# Substitutions in a minibinder against RNA 2',3'-cyclic phosphodiesterase

The target is RNA 2',3'-cyclic phosphodiesterase from Jeotgalibacillus.

Target sequence: MRMERVCMEPHYFLAVSLTKPAREHLALQQEEWKKIYSFKKWTHPEDFHLTLSFLGSADSSFLEQFKNRLQEKLPVYHSFEVVVREVGTFGHSLKPRILWAGPEASDSLQQLYEGVQLSLEEAGRKRENRPFRPHITVAKKWDHQESITLKQDLLPFILEVKDIVLYQIFPEKTPRYKGVWNYKLMS

Starting binder sequence: NKNYTEDELEVFRYFLGGLKYALKNFPDFKKRYLEKIGKRKDPSSPDSILEVLSETFDEHPKVANILIV

The two are predicted to dock like this:
């Protein structure tokens, strides 16, 4: 038992969950990447998601206000498709912290993100200042002496953006994220 | 004084939000981060910050699991 004794309040984020076909496609691609890349941790397929807003710790009053604002704003958005084609990394370019798959630029996705940010602000939180960089994390922490040689070898797939999920984080579990609220965009 | 590309600055900004949250909410993480960054020759550079952040996440895997979603 060690010293990182933190009194862990529940932590949350809002995300697009992957539809079953998208999740299965990415999981198969991930299995191929495991054969060629040396990452320490690989995202469990049930944990694949595209983050819209990291909320940090939150009490029930904030979560209810945020959900109410989302329920007011989300009905203007219909479900839409994005093409996931890009492979990239975050962190040190030679030994990255994150390997991700990313969507092509989408005005619909950007507008959904802005609606989420407005809902966050109306619930009393500060808007995110950093640019929206949509991505789906598939692996974490490069773990090899030699640098990564990143390949653009993702077979592109369709992600239907339909389910917006509030996840609670369980940092000691795998899979790590539990949906505690869900909003389904109209078709 | 390194000139950074816009892509490099976007990556830096992606992690900076997590760093800011971690420094506010995780005292042991904060202590270790500040010890490490204080030993860097250029502690305000994006490279120094990202390297120290990565090292500090390695020492605090529970925090990393919360912040790197």
């Amino acid at each position: 038992m060690r010293m990182e004794r933190v009194c862990m309040e529940p932590h949350y984020f809002l995300a697009v969950s992957l539809t079953k076909p998208a999740r299965e496609h990415l999981a198969l691609q991930q299995e191929e990447w495991k054969k060629i890349y040396s990452f320490k941790k690989w995202t469990h397929p049930e944990d694949f998601h595209l983050t819209l807003s990291f909320l940090g710790s939150a009490d029930s009053s904030f979560l209810e206000q945020f959900k109410n604002r989302l329920q007011e704003k989300l009905p203007v958005y219909h479900s839409f498709e994005v093409v996931v084609r890009e492979v990239g990394t975050f962190g040190h370019s030679l030994k990255p912290r994150i390997l991700w798959a990313g969507p092509e630029a989408s005005d619909s996705l950007q507008q959904l993100y802005e609606g989420v940010q407005l809902s966050l602000e109306e619930a009393g939180r500060k808007r995110e200042n950093r640019p929206f960089r949509p991505h789906i994390t598939v692996a974490k922490k490069w773990d090899h002496q030699e640098s990564i040689t990143l390949k653009q070898d993702l077979l592109p797939f369709i992600l239907e953006v339909k389910d917006i999920v509030l996840y609670q984080i369980f940092p000691e579990k795998t899979p790590r994220y539990k949906g505690v609220w869900n909003y389904k965009l109209m078709s | 004084n390194k000139n950074y590309t816009e892509d490099e600055l976007e990556v830096f900004r992606y992690f900076l939000g997590g760093l800011k949250y971690a420094l506010k909410n995780f005292p042991d993480f904060k202590k270790r981060y500040l010890e490490k960054i204080g030993k860097r020759k250029d502690p305000s550079s994006p490279d120094s910050i990202l390297e120290v952040l990565s090292e500090t996440f390695d020492e605090h895997p529970k925090v990393a699991n919360i912040l790197i979603v």

All structures and binding effects described here are computed, and only experiments could confirm them.

1. R13L replaces an arginine in the binder's first helix that only grazes the target's Arg130 and Pro131. Predicted binding is essentially unchanged. Leucine makes the same glancing contacts, so the position is probably too peripheral for its charge to matter. The starting design remains the parent sequence.

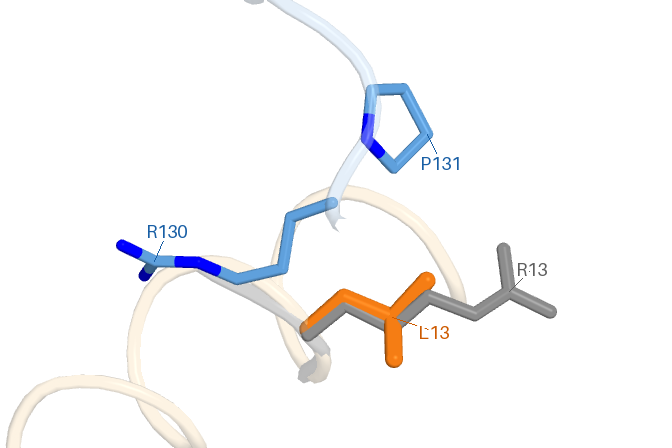
R13L beside the target's Arg130 and Pro131, with the old side chain in gray, the new one in orange and target residues in blue. In every panel, a dashed line is a polar contact in that particular model; the discussion ignores those that don't recur across predictions.

2. S54D changes a serine in the binder's third helix that hydrogen-bonds to the target's Arg97 through both backbone and side chain. The substitution is predicted to strengthen binding. Aspartate keeps the backbone bond and forms salt bridges with Arg97 and the target's Lys141. Pairing a negative charge with this basic patch probably outweighs the contacts that the binder loses with the target's Met8. This variant becomes the parent sequence.

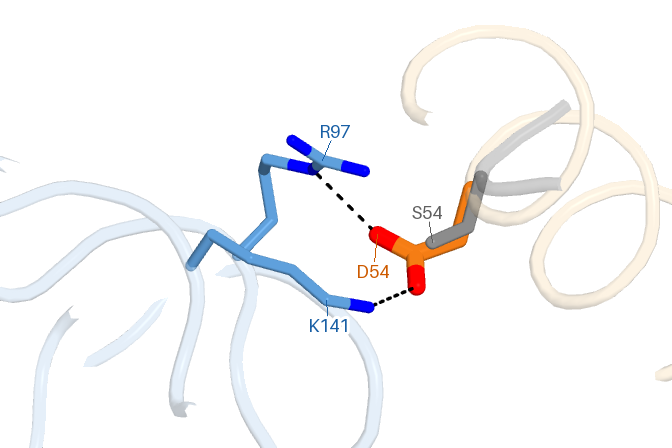
S54D with the target's Arg97 and Lys141.

3. G17E, P27N and D54A are made together. The binder's Gly17, in the first helix, brushes the target's Arg130; Pro27, in the second, has no stable contact; and Asp54 pairs with the target's Arg97 and Lys141. The result is a predicted loss. Asn27 gains a backbone hydrogen bond to the target's Glu4, but Ala54 cannot form salt bridges, and Glu17 lies near the like-charged target residue Glu128. Either electrostatic change could be responsible, and none of the substitutions is kept.

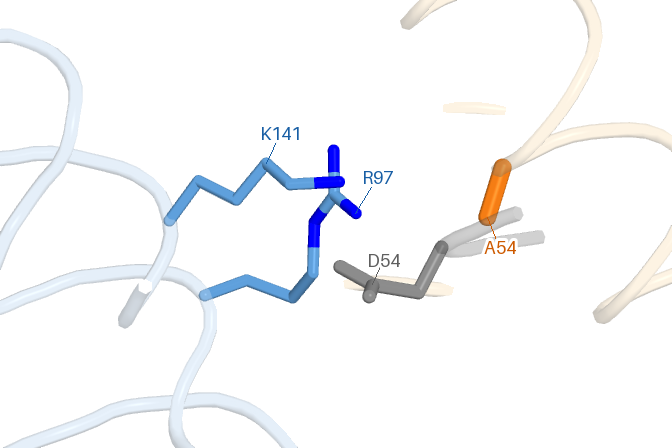
D54A with the target's Arg97 and Lys141.

4. G18I adds a branched side chain to the binder's first helix, where glycine makes only faint contact with the target's Arg130. A predicted gain follows. The contacts do not explain it, since Ile18 has no steady partner on the target. One possibility is that replacing a flexible glycine stabilizes the helix. Ile18 joins the parent sequence.

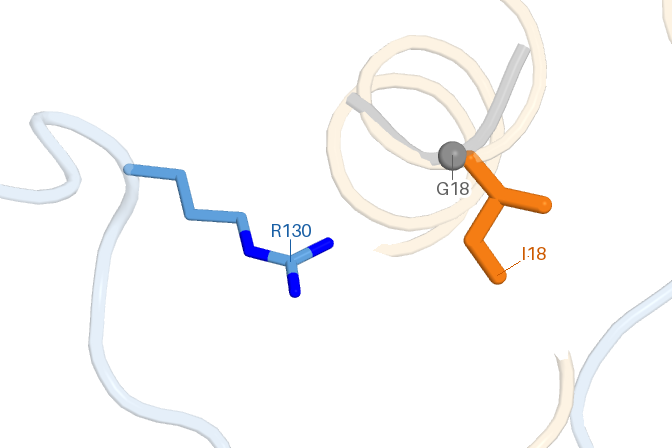
G18I near the target's Arg130.

5. V69Y enlarges the binder's C-terminal residue, which rests against the target's Phe13 and Tyr177 and hydrogen-bonds through its backbone to His49 and Thr51. This is predicted to weaken binding. Tyrosine lies against the target's Phe13, Thr51 and Phe54 and hydrogen-bonds to Arg130, but gives up the Tyr177 contact and the backbone bond to Thr51. The site seems to fit a compact side chain better than a large ring, and Val69 stays.

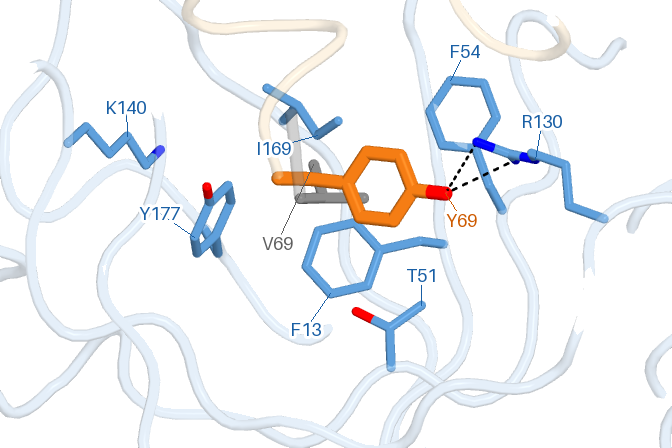
V69Y among the target's Phe13, Thr51, Phe54, Arg130 and Tyr177.

6. F15N alters a first-helix phenylalanine of the binder that nestles against the target's Phe90, Gly91, Arg97 and Ile98. The variant shows a predicted loss and is discarded. Asparagine only skims Phe90 and Gly91 and no longer reaches the other residues. A short polar side chain probably leaves this largely nonpolar surface poorly covered.

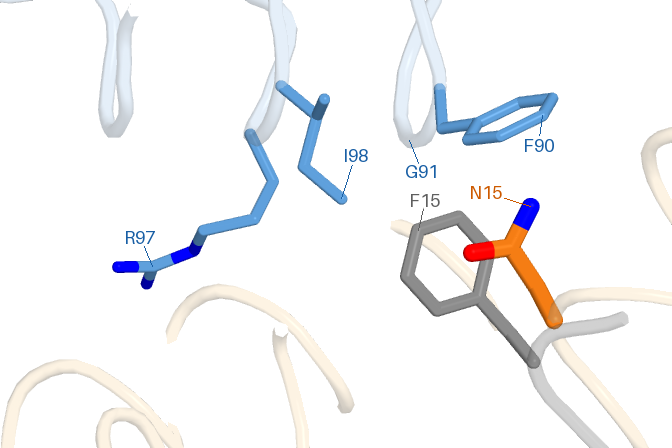
F15N with the target's Phe90, Gly91, Arg97 and Ile98.

7. V11S, F15M and F57L are combined. In the binder's first helix, Val11 touches the target's Phe90, and Phe15 covers Phe90, Gly91, Arg97 and Ile98; in the third helix, Phe57 just reaches Arg97. Together the substitutions are predicted to strengthen binding. Ser11 keeps the Phe90 contact and hydrogen-bonds to the Gly91 backbone, Met15 retains all its partners except Ile98, and Leu57 settles against Arg97.

The binder's Glu8 also gains a hydrogen bond to the target's Ser93, and its Leu50 meets Gly91, although its Asp7 loses a salt bridge to Arg133. A closer fit around the Gly91 loop may account for the gain, but no single substitution can be credited. All three enter the parent sequence.

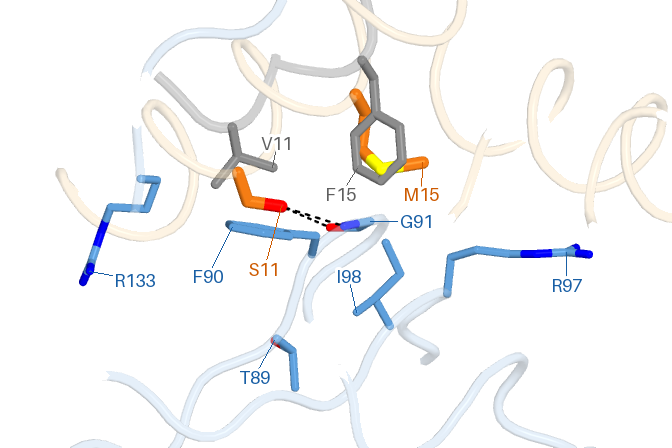
V11S and F15M with the target's Phe90, Gly91, Arg97 and Ile98.

8. G17P places proline in the binder's first helix, at a glycine that lightly touches the target's Arg130. Predicted binding stays about level. The proline ring sits against Arg130, and the binder's Tyr14 gains hydrogen bonds to Arg130 and the target's Its neighbor His135. Proline's tendency to distort helices may offset these additions. The parent sequence keeps Gly17.

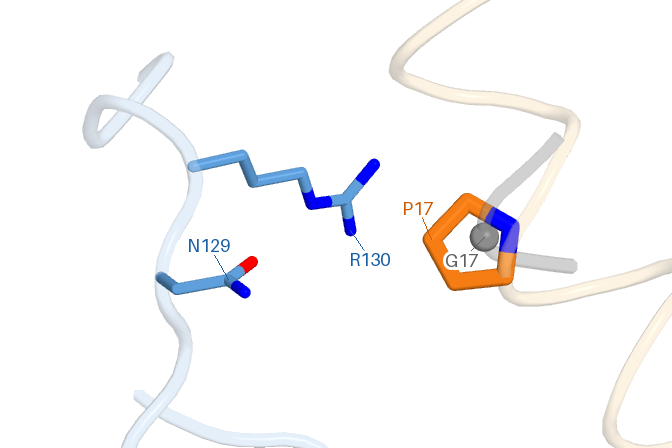
G17P beside the target's Asn129 and Arg130.

9. N65D puts a charge in the binder's fourth helix, where asparagine contacts the target's Pro171 and Arg176 and hydrogen-bonds to the Pro171 backbone. There is no clear predicted gain or loss, and Asn65 is retained. Aspartate preserves the packing, forms salt bridges with the target's Lys41 and Arg176, and bonds to the backbone of Glu172 instead. The new ion pairs may only repay the cost of drawing a charge out of water.

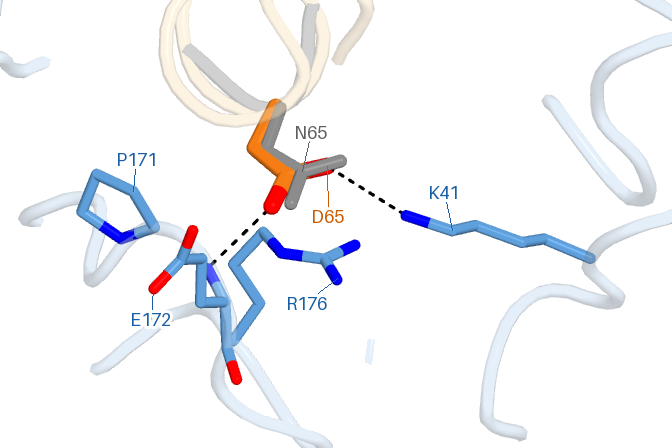
N65D with the target's Lys41, Pro171, Glu172 and Arg176.

10. Y14W enlarges an aromatic residue in the binder's first helix that lies against the target's Phe90 and His135. The variant is predicted to bind about as well as the parent sequence and is not adopted. Tryptophan keeps those contacts and extends to the target's Ile98, Arg130 and Pro131. Tyrosine may already cover the most useful part of this surface.

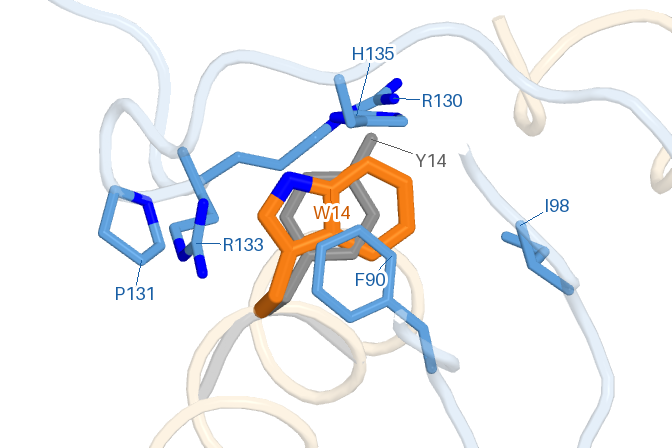
Y14W with the target's Phe90, Ile98, Arg130, Pro131 and His135.

11. F26Y adds a hydroxyl group to a binder loop residue that leans on the target's Val6. The predicted effect is negligible. Tyrosine maintains that contact and hydrogen-bonds to the target's His11, a bond that may be worth little more than those the same groups make with water. Phe26 stays.

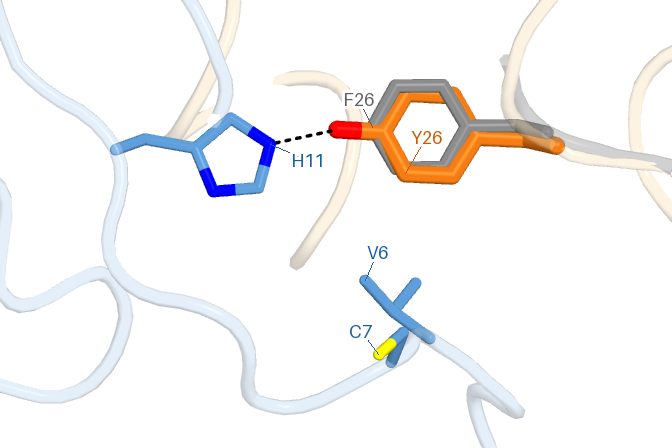
F26Y with the target's Val6, Cys7 and His11.

12. I18R, F26I and D58E form the next variant. The binder's Ile18, in the first helix, now brushes the target's Arg130; Phe26, in a loop, touches Val6; and Asp58, in the third helix, forms salt bridges with Arg97 and Lys141. Predicted binding is much the same. Arg18 reaches the target's Phe54 but approaches the like charge of Arg130, Ile26 still touches Val6, and Glu58 pairs with the target's Lys40 and Arg97. The individual effects may be small or may cancel, and the parent sequence is unchanged.

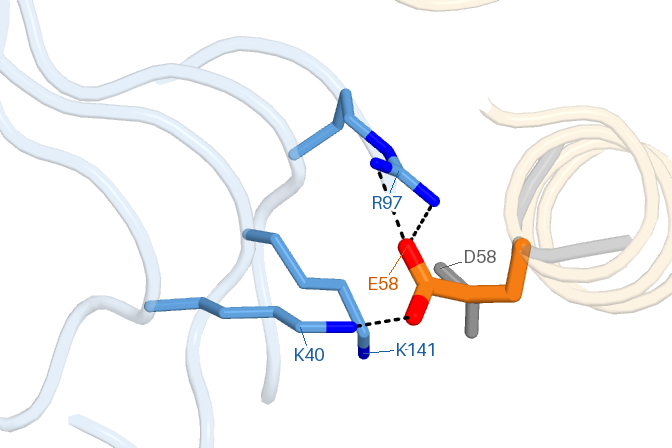
D58E with the target's Lys40, Arg97 and Lys141.

13. D47M, N65L and L67E are introduced together. Asp47, in the binder's third helix, touches the target's His92. In its fourth helix, Asn65 contacts the target's Arg176 and bonds to the Pro171 backbone, while Leu67 rests on the target's Phe54. The combination is predicted to weaken binding and is dropped.

Met47 still touches His92. Leu65 meets the target's Met8, Ile169 and Pro171 but cannot make the hydrogen bond, and Glu67 leaves Phe54 for a salt bridge with Arg97. The binder's Ile68 also loses its backbone bond to the target's Lys140. A disturbed C-terminal segment is a plausible cause, though the substitutions' effects cannot be separated.

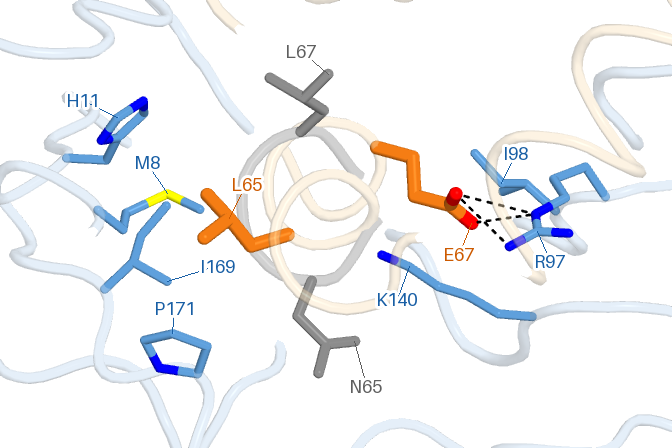
N65L and L67E with the target's Met8, Arg97, Lys140, Ile169 and Pro171.

14. V63L lengthens a side chain in the binder's fourth helix that has only marginal contact with the target's Met8. Predicted binding hardly moves. Leucine skims Met8 and the target's Glu4, apparently too far from either to bury much surface. Val63 is kept.

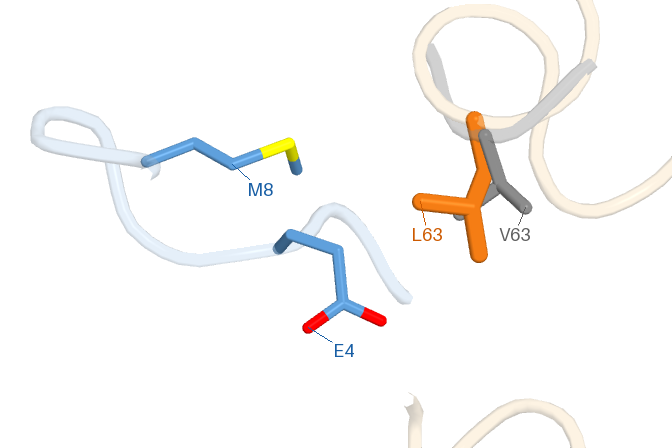
V63L near the target's Glu4 and Met8.

15. L67M replaces the binder's fourth-helix leucine that rests on the target's Phe54. The substitution is predicted to be roughly neutral. Methionine preserves this contact and gains a backbone hydrogen bond to the target's Arg130, while the binder's Val69 loses touch with Phe54. Either nonpolar side chain seems adequate, and the parent sequence retains leucine.

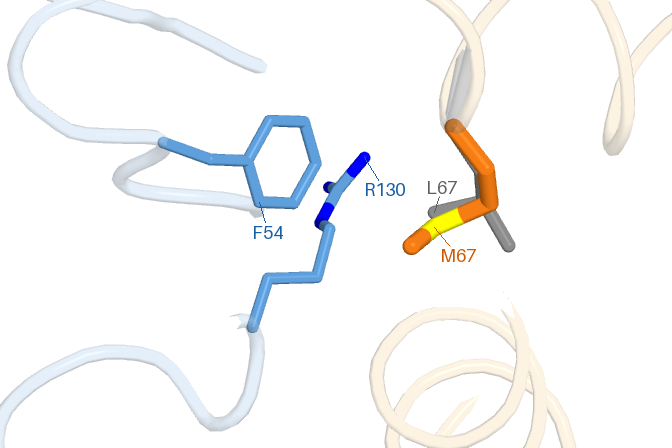
L67M with the target's Phe54 and Arg130.

16. K62E reverses the charge of a lysine in the binder's fourth helix that forms a salt bridge with the target's Glu172. No appreciable change in binding is predicted. Glutamate loses the bridge and makes only fleeting contact with the target's Arg5, Val6, Pro171 and Glu172, which suggests that the original ion pair contributes little. The substitution is not carried forward.

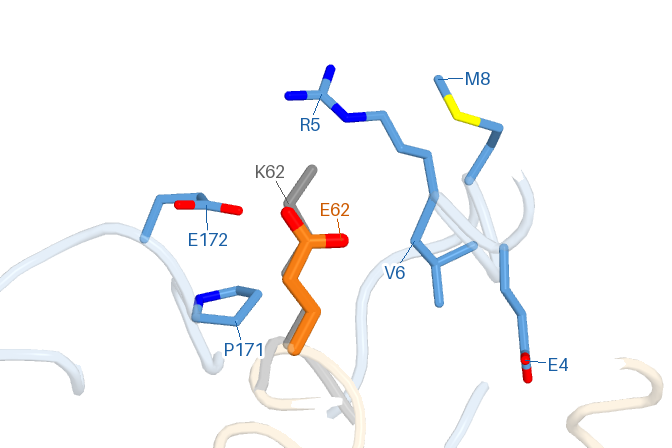
K62E near the target's Arg5, Val6, Pro171 and Glu172.

17. Y21L removes a ring from the binder's first helix, where tyrosine covers the target's Phe54 and Gly56 and hydrogen-bonds to the Ser57 backbone. The variant and the parent sequence are about equal in predicted binding. Leucine keeps only the Phe54 contact, so that nonpolar interaction may be the main contribution of this position. Tyr21 remains.

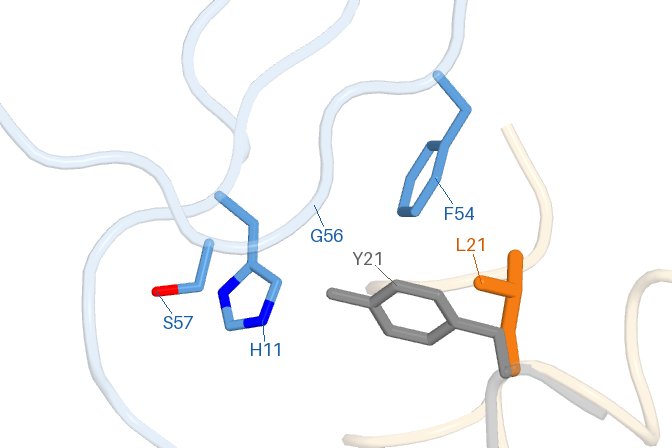
Y21L with the target's His11, Phe54, Gly56 and Ser57.

18. N25V changes an asparagine in the binder's first helix that has no persistent target contact. Binding is predicted to stay about the same. Valine merely grazes the target's His11, probably too lightly to matter, and the binder's Tyr21 regains a hydrogen bond to His11 without evident benefit. The substitution is set aside.

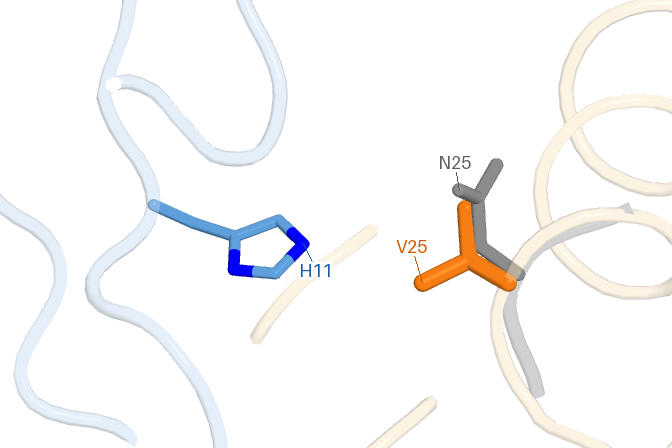
N25V near the target's His11.

The best design is variant 7, which carries V11S, F15M, G18I, S54D and F57L. It shows a large predicted gain over the starting binder, and its interface is modelled with confidence.

Final binder sequence: NKNYTEDELESFRYMLGILKYALKNFPDFKKRYLEKIGKRKDPSSPDSILEVLDETLDEHPKVANILIV

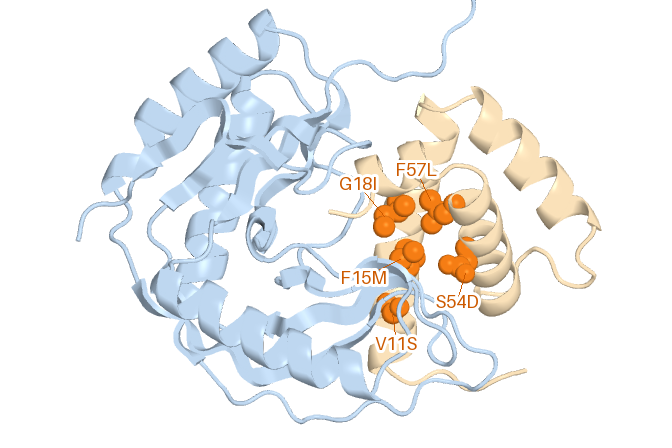
The whole final complex, with the target in pale blue, the binder in pale orange and the side chains that differ from the start as orange spheres.

For this target, the predictions favor acidic residues on the binder's third helix, facing the target's Arg97 and Lys141. Aspartate at binder position 54 has the clearest support, with Asp58 serving the same patch. Along the first helix, they favor a sizeable nonpolar residue at position 15 and accommodate either tyrosine or tryptophan at 14, covering the surface around the target's Phe90. Met15 is favored in company with Ser11, which bonds to the target's Gly91 backbone, and Leu57, which meets Arg97. Isoleucine is preferred to glycine at position 18, perhaps for the sake of the helix itself.

At the binder's C-terminus, the predictions favor a compact valine at 69, beside the target's Phe13 and Tyr177, with Ile68 bonded through its backbone to Lys140. Leucine or methionine suits position 67, against the target's Phe54, and asparagine or aspartate suits 65, near Pro171. Binder positions 13, 21, 25, 26, 62 and 63 tolerate the substitutions tried, with no predicted benefit.

The predictions argue against a short polar residue at binder position 15 and a bulky ring at 69. Less certainly, because the evidence comes from combined substitutions, they discourage removing the charge at 54, placing an acid at 17 near the target's Glu128, and exchanging the polar and nonpolar roles of positions 65 and 67.